Designing a minibinder against a LuxR-type protein

A phenylalanine in a short loop, just past a leucine and a glycine, marks a hydrophobic site on our target, a LuxR-type helix-turn-helix domain protein from the Chryseobacterium group.

Target sequence: MQIDNLNQEVVRLKRLLNKDVFSEETLKDLVDSIQLNDTVFLEKFEVFFPGFFDKVQKISENPLTGSDLKMCAMLKLGFTAKQIAIYTNSSIKSVEGKIYRLRKKLNINTDEDSKAWFIVL

Starting binder: MSEEEEERERLLVEVQIMASYLLSEKFKENKDDPEKREILKELLKRVSEANEDDDFPETEEIAEELEEVN

Folding the sequences together gives this model.
Amino acid sequence: MQIDNLNQEVVRLKRLLNKDVFSEETLKDLVDSIQLNDTVFLEKFEVFFPGFFDKVQKISENPLTGSDLKMCAMLKLGFTAKQIAIYTNSSIKSVEGKIYRLRKKLNINTDEDSKAWFIVL
Amino acid sequence: MSEEEEERERLLVEVQIMASYLLSEKFKENKDDPEKREILKELLKRVSEANEDDDFPETEEIAEELEEVN
Repeated sequence: MQIDNLNQEVVRLKRLLNKDVFSEETLKDLVDSIQLNDTVFLEKFEVFFPGFFDKVQKISENPLTGSDLKMCAMLKLGFTAKQIAIYTNSSIKSVEGKIYRLRKKLNINTDEDSKAWFIVL
Repeated sequence: MSEEEEERERLLVEVQIMASYLLSEKFKENKDDPEKREILKELLKRVSEANEDDDFPETEEIAEELEEVN
């Protein structure tokens, strides 16, 4: 798919978004924060998805770490394991292992897709 | 990665985030409507499968389908 066509399609999706939350700048800031500082990323993510971390913490019997919450957030954003590995400078196998353990903490059934589980949440 | 590949990756990430946010909002708006939630689940599956293939879902089609779900 050509970049010019992709930019036009991005504009179409942006028409449906809440402009108080989504702007070109706020989306860029959110993505950039993934590699900058975990605390900053989680704070910016909370603006996009208010109450998300409270919901996931209530489901887990044990407290989720900051690393666990970052993984939840990236999965909520639709990131693949490959993308998470790239953005966190990790191996794909390491990311897959972390997702497996996170799914156990959250009692996600083995036949459920992780991203779908978080998006429906 | 080349400059072209970096720009394409950023656009992919932007599309997936916007789609994920819109779907999340639609699931919340339709929490008590099983028929609409099944439509949304199928759309979510299509978006997820495109992302796993390092490809863009048809964003115009996605936007139209999201608009049809009240």

The binder has 70 residues and three helices, and its first helix lies against that phenylalanine, the target's Phe79. All structures and outcomes here are computed predictions, untested by experiment. Each variant makes replacements in the best binder so far, called the reference, and these carry forward only if the variant becomes the new reference.

1. Glutamate 7 goes to arginine, arginine 10 to glutamate and isoleucine 62 to valine. Of these, only Glu7 has a steady target partner, Ile3. Predicted binding is reduced. Arg7 keeps that contact and hydrogen-bonds to target Asn7, so its own contacts do not explain the loss.

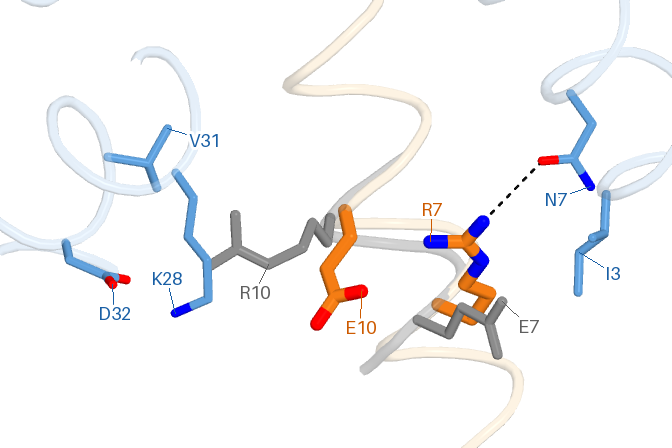
Glutamate 7 to arginine and arginine 10 to glutamate, old side chains gray and new orange, with target Ile3, Asn7 and Lys28 in blue. In every panel, a dashed line is a polar contact in that particular model; the text counts only contacts that most of the models share.

2. Glutamate 7 to arginine is paired with phenylalanine 27 to tyrosine. Glu7 touches target Ile3, and Phe27 touches target Ile119 and Val120. The modelled interaction gets weaker. Arg7 only grazes the target and Tyr27 retains just Val120, so lost packing may contribute.

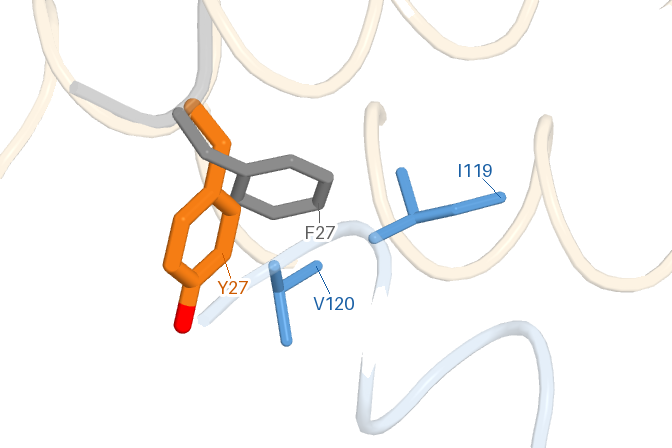
Phenylalanine 27 to tyrosine, with target Ile119 and Val120.

3. Arginine 8 changes to isoleucine, arginine 10 to glutamate and glutamate 52 to leucine. The arginines make little contact, whereas Glu52 meets target Thr80 and forms a salt bridge with Lys115. The set is predicted to destabilize the complex. The binder shifts, Ile8 reaches target Ile3, and Leu52 finds no partner. Losing the charge pair is a plausible cost.

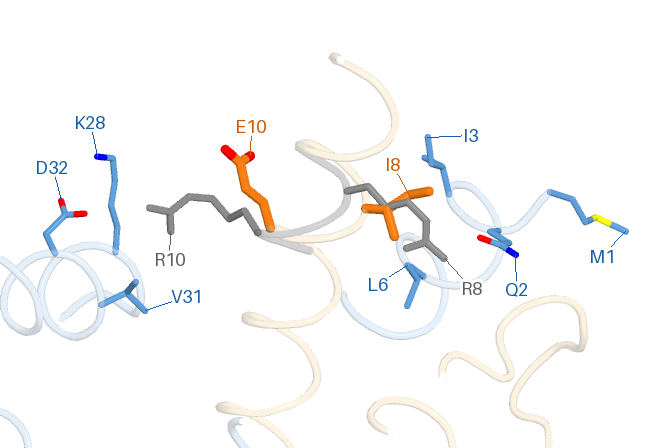
Arginine 8 to isoleucine and arginine 10 to glutamate, with target Ile3 and Lys28.

4. This variant takes glutamine 16 to asparagine, threonine 59 to valine, and glutamate 60 and isoleucine 62 to methionine. Gln16 hydrogen-bonds to target Gln83 and Thr59 to target Glu9, while Glu60 pairs with target Arg12. It is predicted to bind more weakly. Asn16 preserves its bond, but Val59 and Met60 lose theirs, probably loosening the third helix.

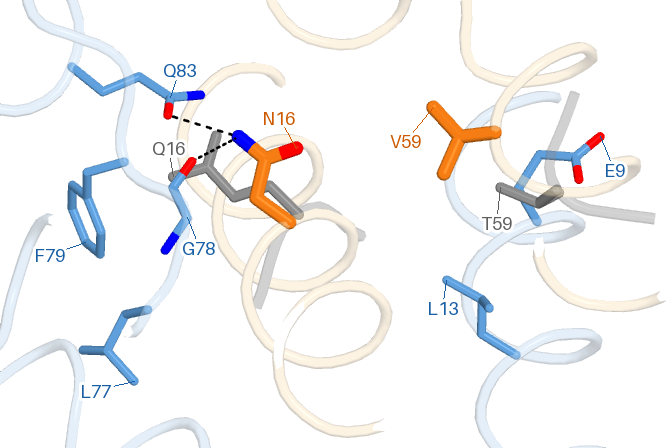
Glutamine 16 to asparagine and threonine 59 to valine, with target Glu9, Gly78 and Gln83.

5. Glutamine 16, against target Gly78 and Gln83, goes to isoleucine, and methionine 18, among target Val10, Leu13, Lys14 and Leu17, goes to phenylalanine. Predicted binding is improved, and this becomes the reference. Ile16 stays on Gly78, while Phe18 extends to target Phe22 and Leu27. The ring may fill this hydrophobic patch better, although neither replacement is tested alone.

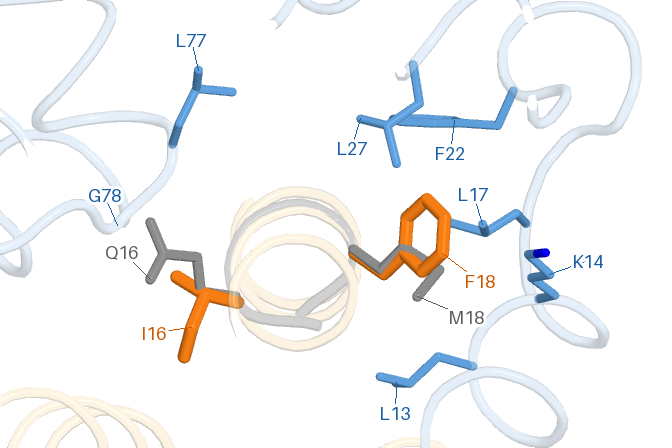
Methionine 18 to phenylalanine and glutamine 16 to isoleucine, with target Phe22, Leu27 and Gly78.

6. Phenylalanine 27 to tyrosine accompanies serine 48 to alanine. Phe27 rests on target Ile119 and Val120, and Ser48 hydrogen-bonds to target Lys115. The pair is predicted to be severely damaging. Tyr27 leaves Ile119, and Ala48 lacks the bonding hydroxyl, so the losses may compound.

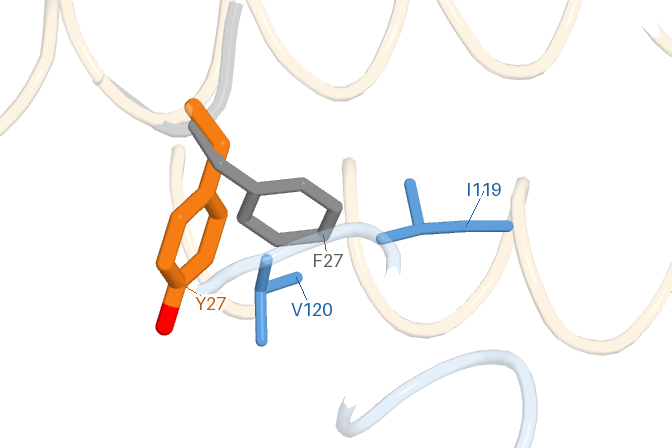
Phenylalanine 27 to tyrosine, beside target Ile119 and Val120.

7. Arginine 10 goes to leucine, glutamate 14 to methionine and phenylalanine 27 to tyrosine. Arg10 has no steady partner, Glu14 touches target Leu27 near the like-charged Glu24, and Phe27 sits as before. Predicted binding falls. Leu10 and Met14 both reach target Lys28, but this perhaps fails to offset lost packing between Tyr27 and target Ile119 and between binder Ser20 and target Leu77.

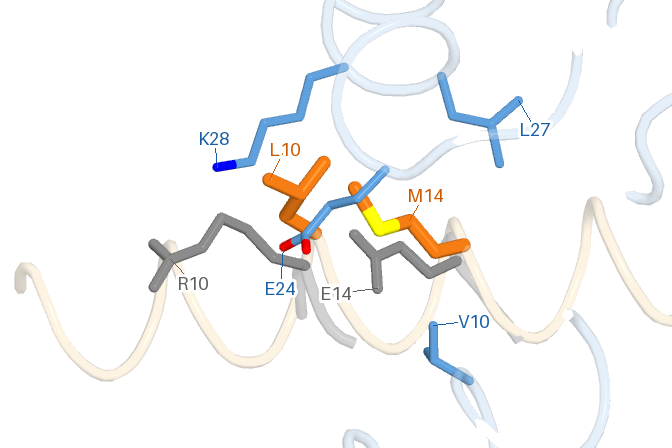
Glutamate 14 to methionine and arginine 10 to leucine, with target Glu24, Leu27 and Lys28.

8. Glutamate 9 and arginine 10, neither in steady contact in the reference, both change to leucine. The modelled interaction gets much weaker. Leu9 finds target Phe79 and Tyr87, and Leu10 target Lys28 and Val31, but the binder moves and its Val13 and Ile16 lose contacts. The new packing seems to compete with the old.

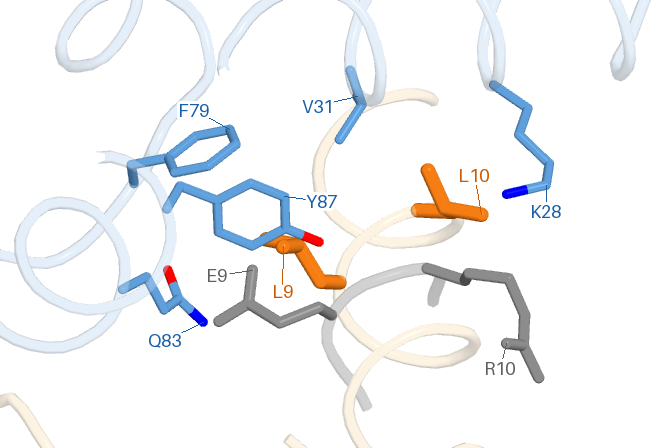
Glutamate 9 and arginine 10 to leucine, with target Lys28, Val31 and Tyr87, the old binder overlaid on the new pose.

9. Glutamate 14, by target Glu24 and Leu27, goes to methionine, and valine 47, without a steady partner, to alanine. These replacements are predicted to be damaging. Met14 touches only Leu27, and contacts with the target's first helix slip away. Relieving charge repulsion is apparently not enough here.

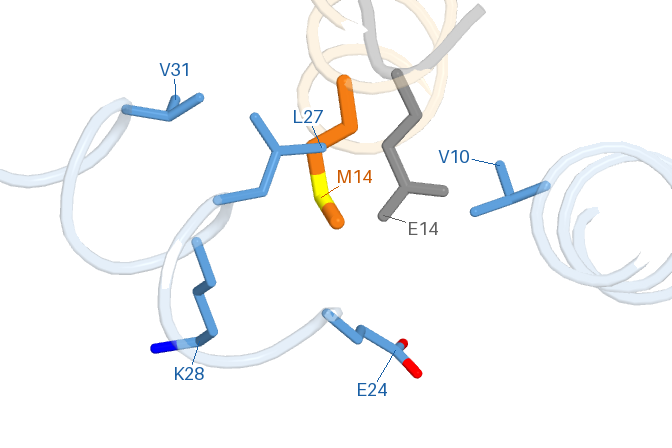
Glutamate 14 to methionine, with target Glu24 and Leu27.

10. Glutamate 14 to methionine joins phenylalanine 18 to lysine and alanine 63 to isoleucine. Glu14 lies on target Leu27, Phe18 in the patch around target Leu17, and Ala63 by target Glu9, Arg12 and Leu13. The variant is predicted to bind more tightly and becomes the reference. In a shifted pose, Met14 nestles among target Leu17, Glu24, Leu27 and Lys28, Lys18 hydrogen-bonds to the backbone of target Leu16, and Ile63 touches that leucine too. Methionine may be taking over space the ring vacates.

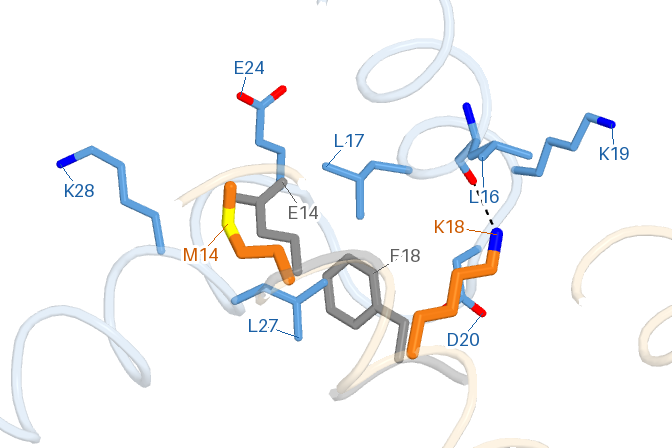
Phenylalanine 18 to lysine and glutamate 14 to methionine, with target Leu16, Leu17 and Leu27, the old binder overlaid on the new pose.

11. Glutamate 9 and arginine 10 go to leucine, phenylalanine 27 to tyrosine and leucine 44 to alanine. Glu9 is unengaged, Arg10 pairs with target Asp32 near the like-charged Lys28, and Phe27 and Leu44 share target Ile119. The combination is predicted to stabilize the complex and becomes the reference. Leu9 covers target Ile86 and Tyr87, and Leu10 target Lys28 and Val31. Tyr27 keeps target Val120, and Ala44 keeps Ile119. The same leucines fare badly in variant 8, so their value probably depends on the pose and accompanying replacements.

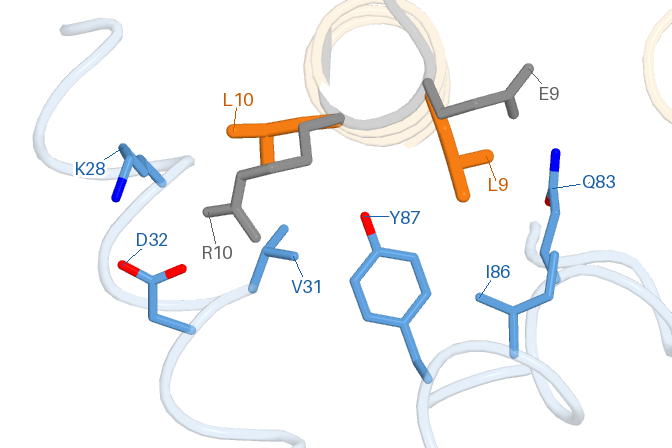
Arginine 10 and glutamate 9 to leucine, with target Val31, Ile86 and Tyr87.

12. Arginine 8, on target Leu6 and paired with Glu9, changes to isoleucine, and lysine 18, on target Leu16 and Asp20, to glutamate. Predicted binding is essentially unchanged, and the reference stays. Ile8 meets target Leu6 and Val10, and Glu18 target Leu17 and Leu27, so packing may balance the lost polar bonds.

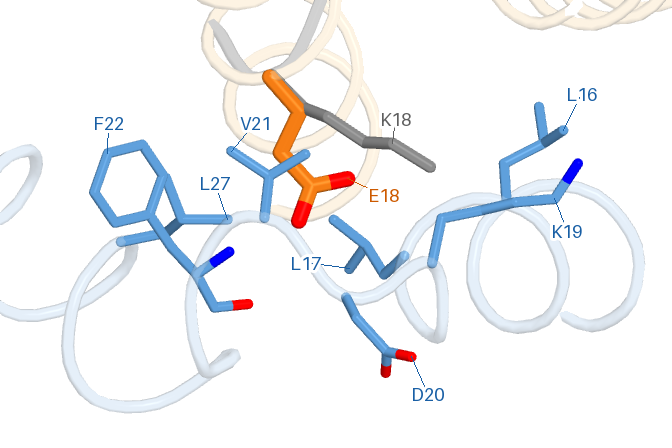
Lysine 18 to glutamate, with target Leu16, Leu17 and Leu27.

13. Leucine 10 goes to isoleucine, lysine 18 to histidine, valine 47 to leucine and asparagine 51 to glutamine. Their target partners are Lys28 and Val31 for Leu10, Leu16 and Asp20 for Lys18, Ile119 faintly for Val47, and Gly78, Thr80 and Gln83 for Asn51. The set is predicted to be tolerated, without displacing the reference. Ile10 keeps Val31, His18 meets target Val21, and Gln51 nearly disengages, suggesting that Asn51's hydrogen bonds are dispensable.

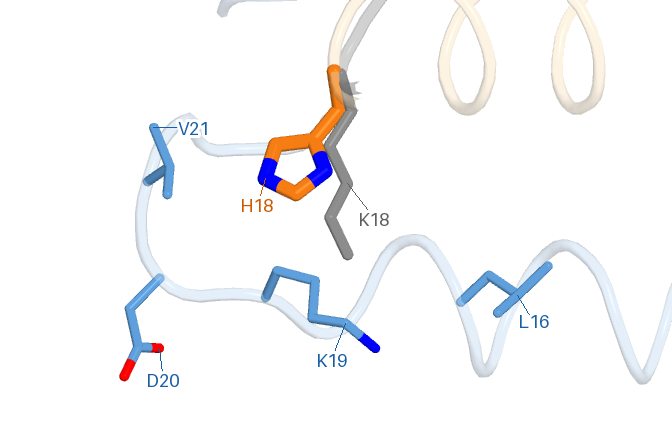
Lysine 18 to histidine, with target Asp20 and Val21.

14. Isoleucine 16, against target Gly78, changes to phenylalanine, and glutamate 60, paired with target Arg12, to leucine. Weaker binding is predicted. Phe16 only brushes target Leu77, while Leu60 lies along target Arg12 and Leu16. Either a poorly fitting ring or the missing salt bridge could be responsible.

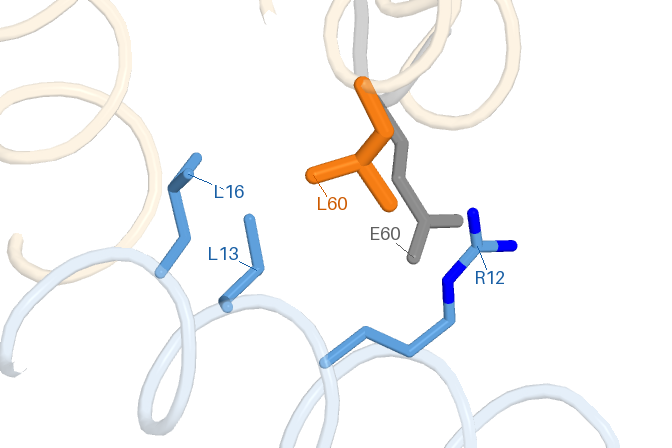
Glutamate 60 to leucine, with target Arg12 and Leu16.

15. Serine 24 to glutamate comes with glutamate 67 to aspartate. Ser24 touches target Phe49 and hydrogen-bonds to Lys76, while Glu67 skims target Lys19. Predicted binding is sharply reduced. The binder shifts, Glu24 pairs with target Lys55, and Asp67 has no steady contact. The serine's niche probably cannot take a longer, charged side chain.

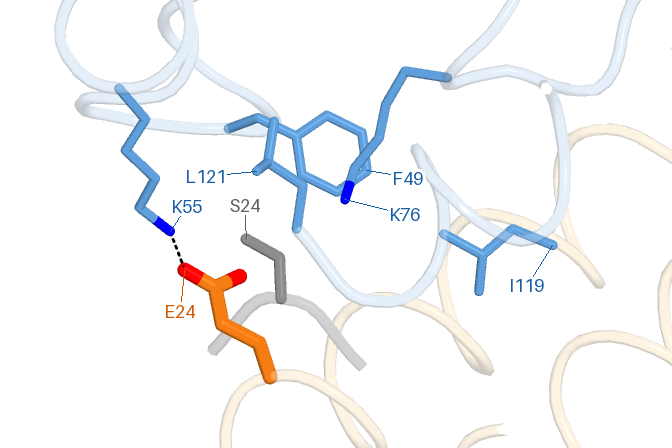
Serine 24 to glutamate, with target Phe49, Lys55 and Lys76.

16. Leucine 23 goes to isoleucine, lysine 41 to phenylalanine and phenylalanine 56 to alanine. Leu23 touches target Ile119, Lys41 grazes target Val120, and Phe56 spans target Glu9, Arg12, Leu13 and Leu16. The modelled interaction holds about steady, and the reference is retained. Ile23 keeps its partner, and Phe41 settles on target Ala116 and Val120, possibly compensating for what Ala56 gives up.

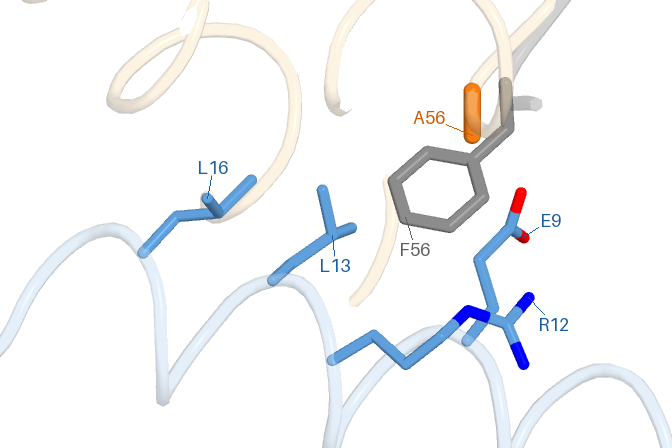
Phenylalanine 56 to alanine, with target Arg12, Leu13 and Leu16.

17. Arginine 8 changes to tryptophan, valine 13 to histidine and phenylalanine 56 to asparagine. Arg8 and Phe56 lie along the target's first helix, and Val13 among target Val31, Phe79, Gln83 and Tyr87. Together they are predicted to destabilize the complex. Trp8 lacks the salt bridge to target Glu9, Asn56 disengages, and His13 hydrogen-bonds to Tyr87 but leaves Val31 and Gln83. Any of these losses may contribute.

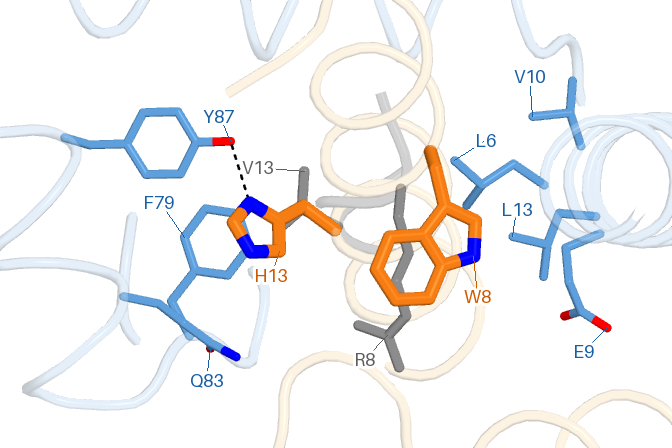
Valine 13 to histidine and arginine 8 to tryptophan, with target Leu6, Phe79 and Tyr87.

18. Isoleucine 17, surrounded by target Leu27, Leu30, Leu77 and Phe79, goes to lysine, and lysine 45, just reaching target Ala116, to arginine. The variant is predicted to bind far more weakly. Arg45 remains peripheral, but the binder shifts and Lys17 lands by target Phe22, Phe48 and Phe49. The cost of burying a charge in the hydrophobic pocket is the likely cause.

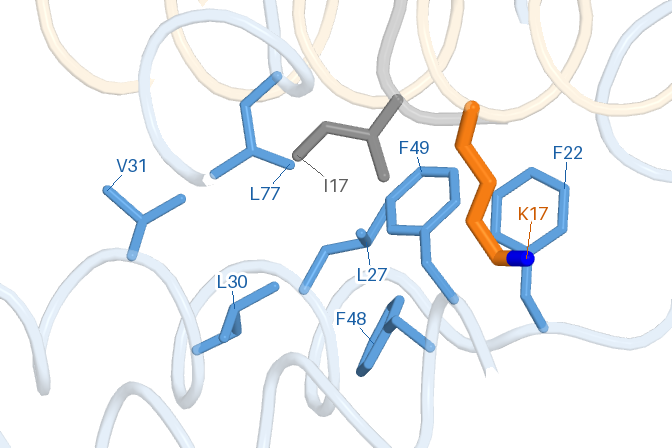
Isoleucine 17 to lysine, with target Phe22, Leu27, Leu30 and Leu77.

The best design is variant 11, which builds on variants 5 and 10. It is predicted to bind much more tightly than the starting binder, with a confidently modelled interface.

Final binder: MSEEEEERLLLLVMVIIKASYLLSEKYKENKDDPEKREILKELAKRVSEANEDDDFPETEEIIEELEEVN

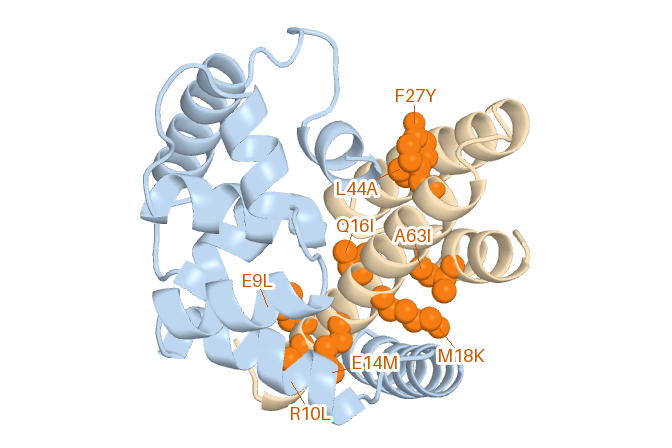
The final complex, with the target pale blue, the binder pale orange and side chains that differ from the start as orange spheres.

The predictions favor a largely aliphatic contact surface on the binder's first helix. Ile17 and Val13 meet target Phe79, Ile16 lies against target Gly78, and Met14 reaches target Leu17 and Leu27. Binder Leu9 and Leu10 extend this surface, but like Met14 they appear in improved designs only in particular combinations. Binder position 18 accepts lysine, glutamate or histidine in the later variants.

Around this core, the predictions favor keeping small polar side chains at binder positions 24 and 48, near target Lys76 and Lys115, and glutamates at 52 and 60, facing target Lys115 and Arg12. These preferences are inferred from grouped replacements. The changes to avoid are a charge at binder position 17, a long acidic side chain at 24, and added hydrophobic contacts that pull the first helix away from its existing packing.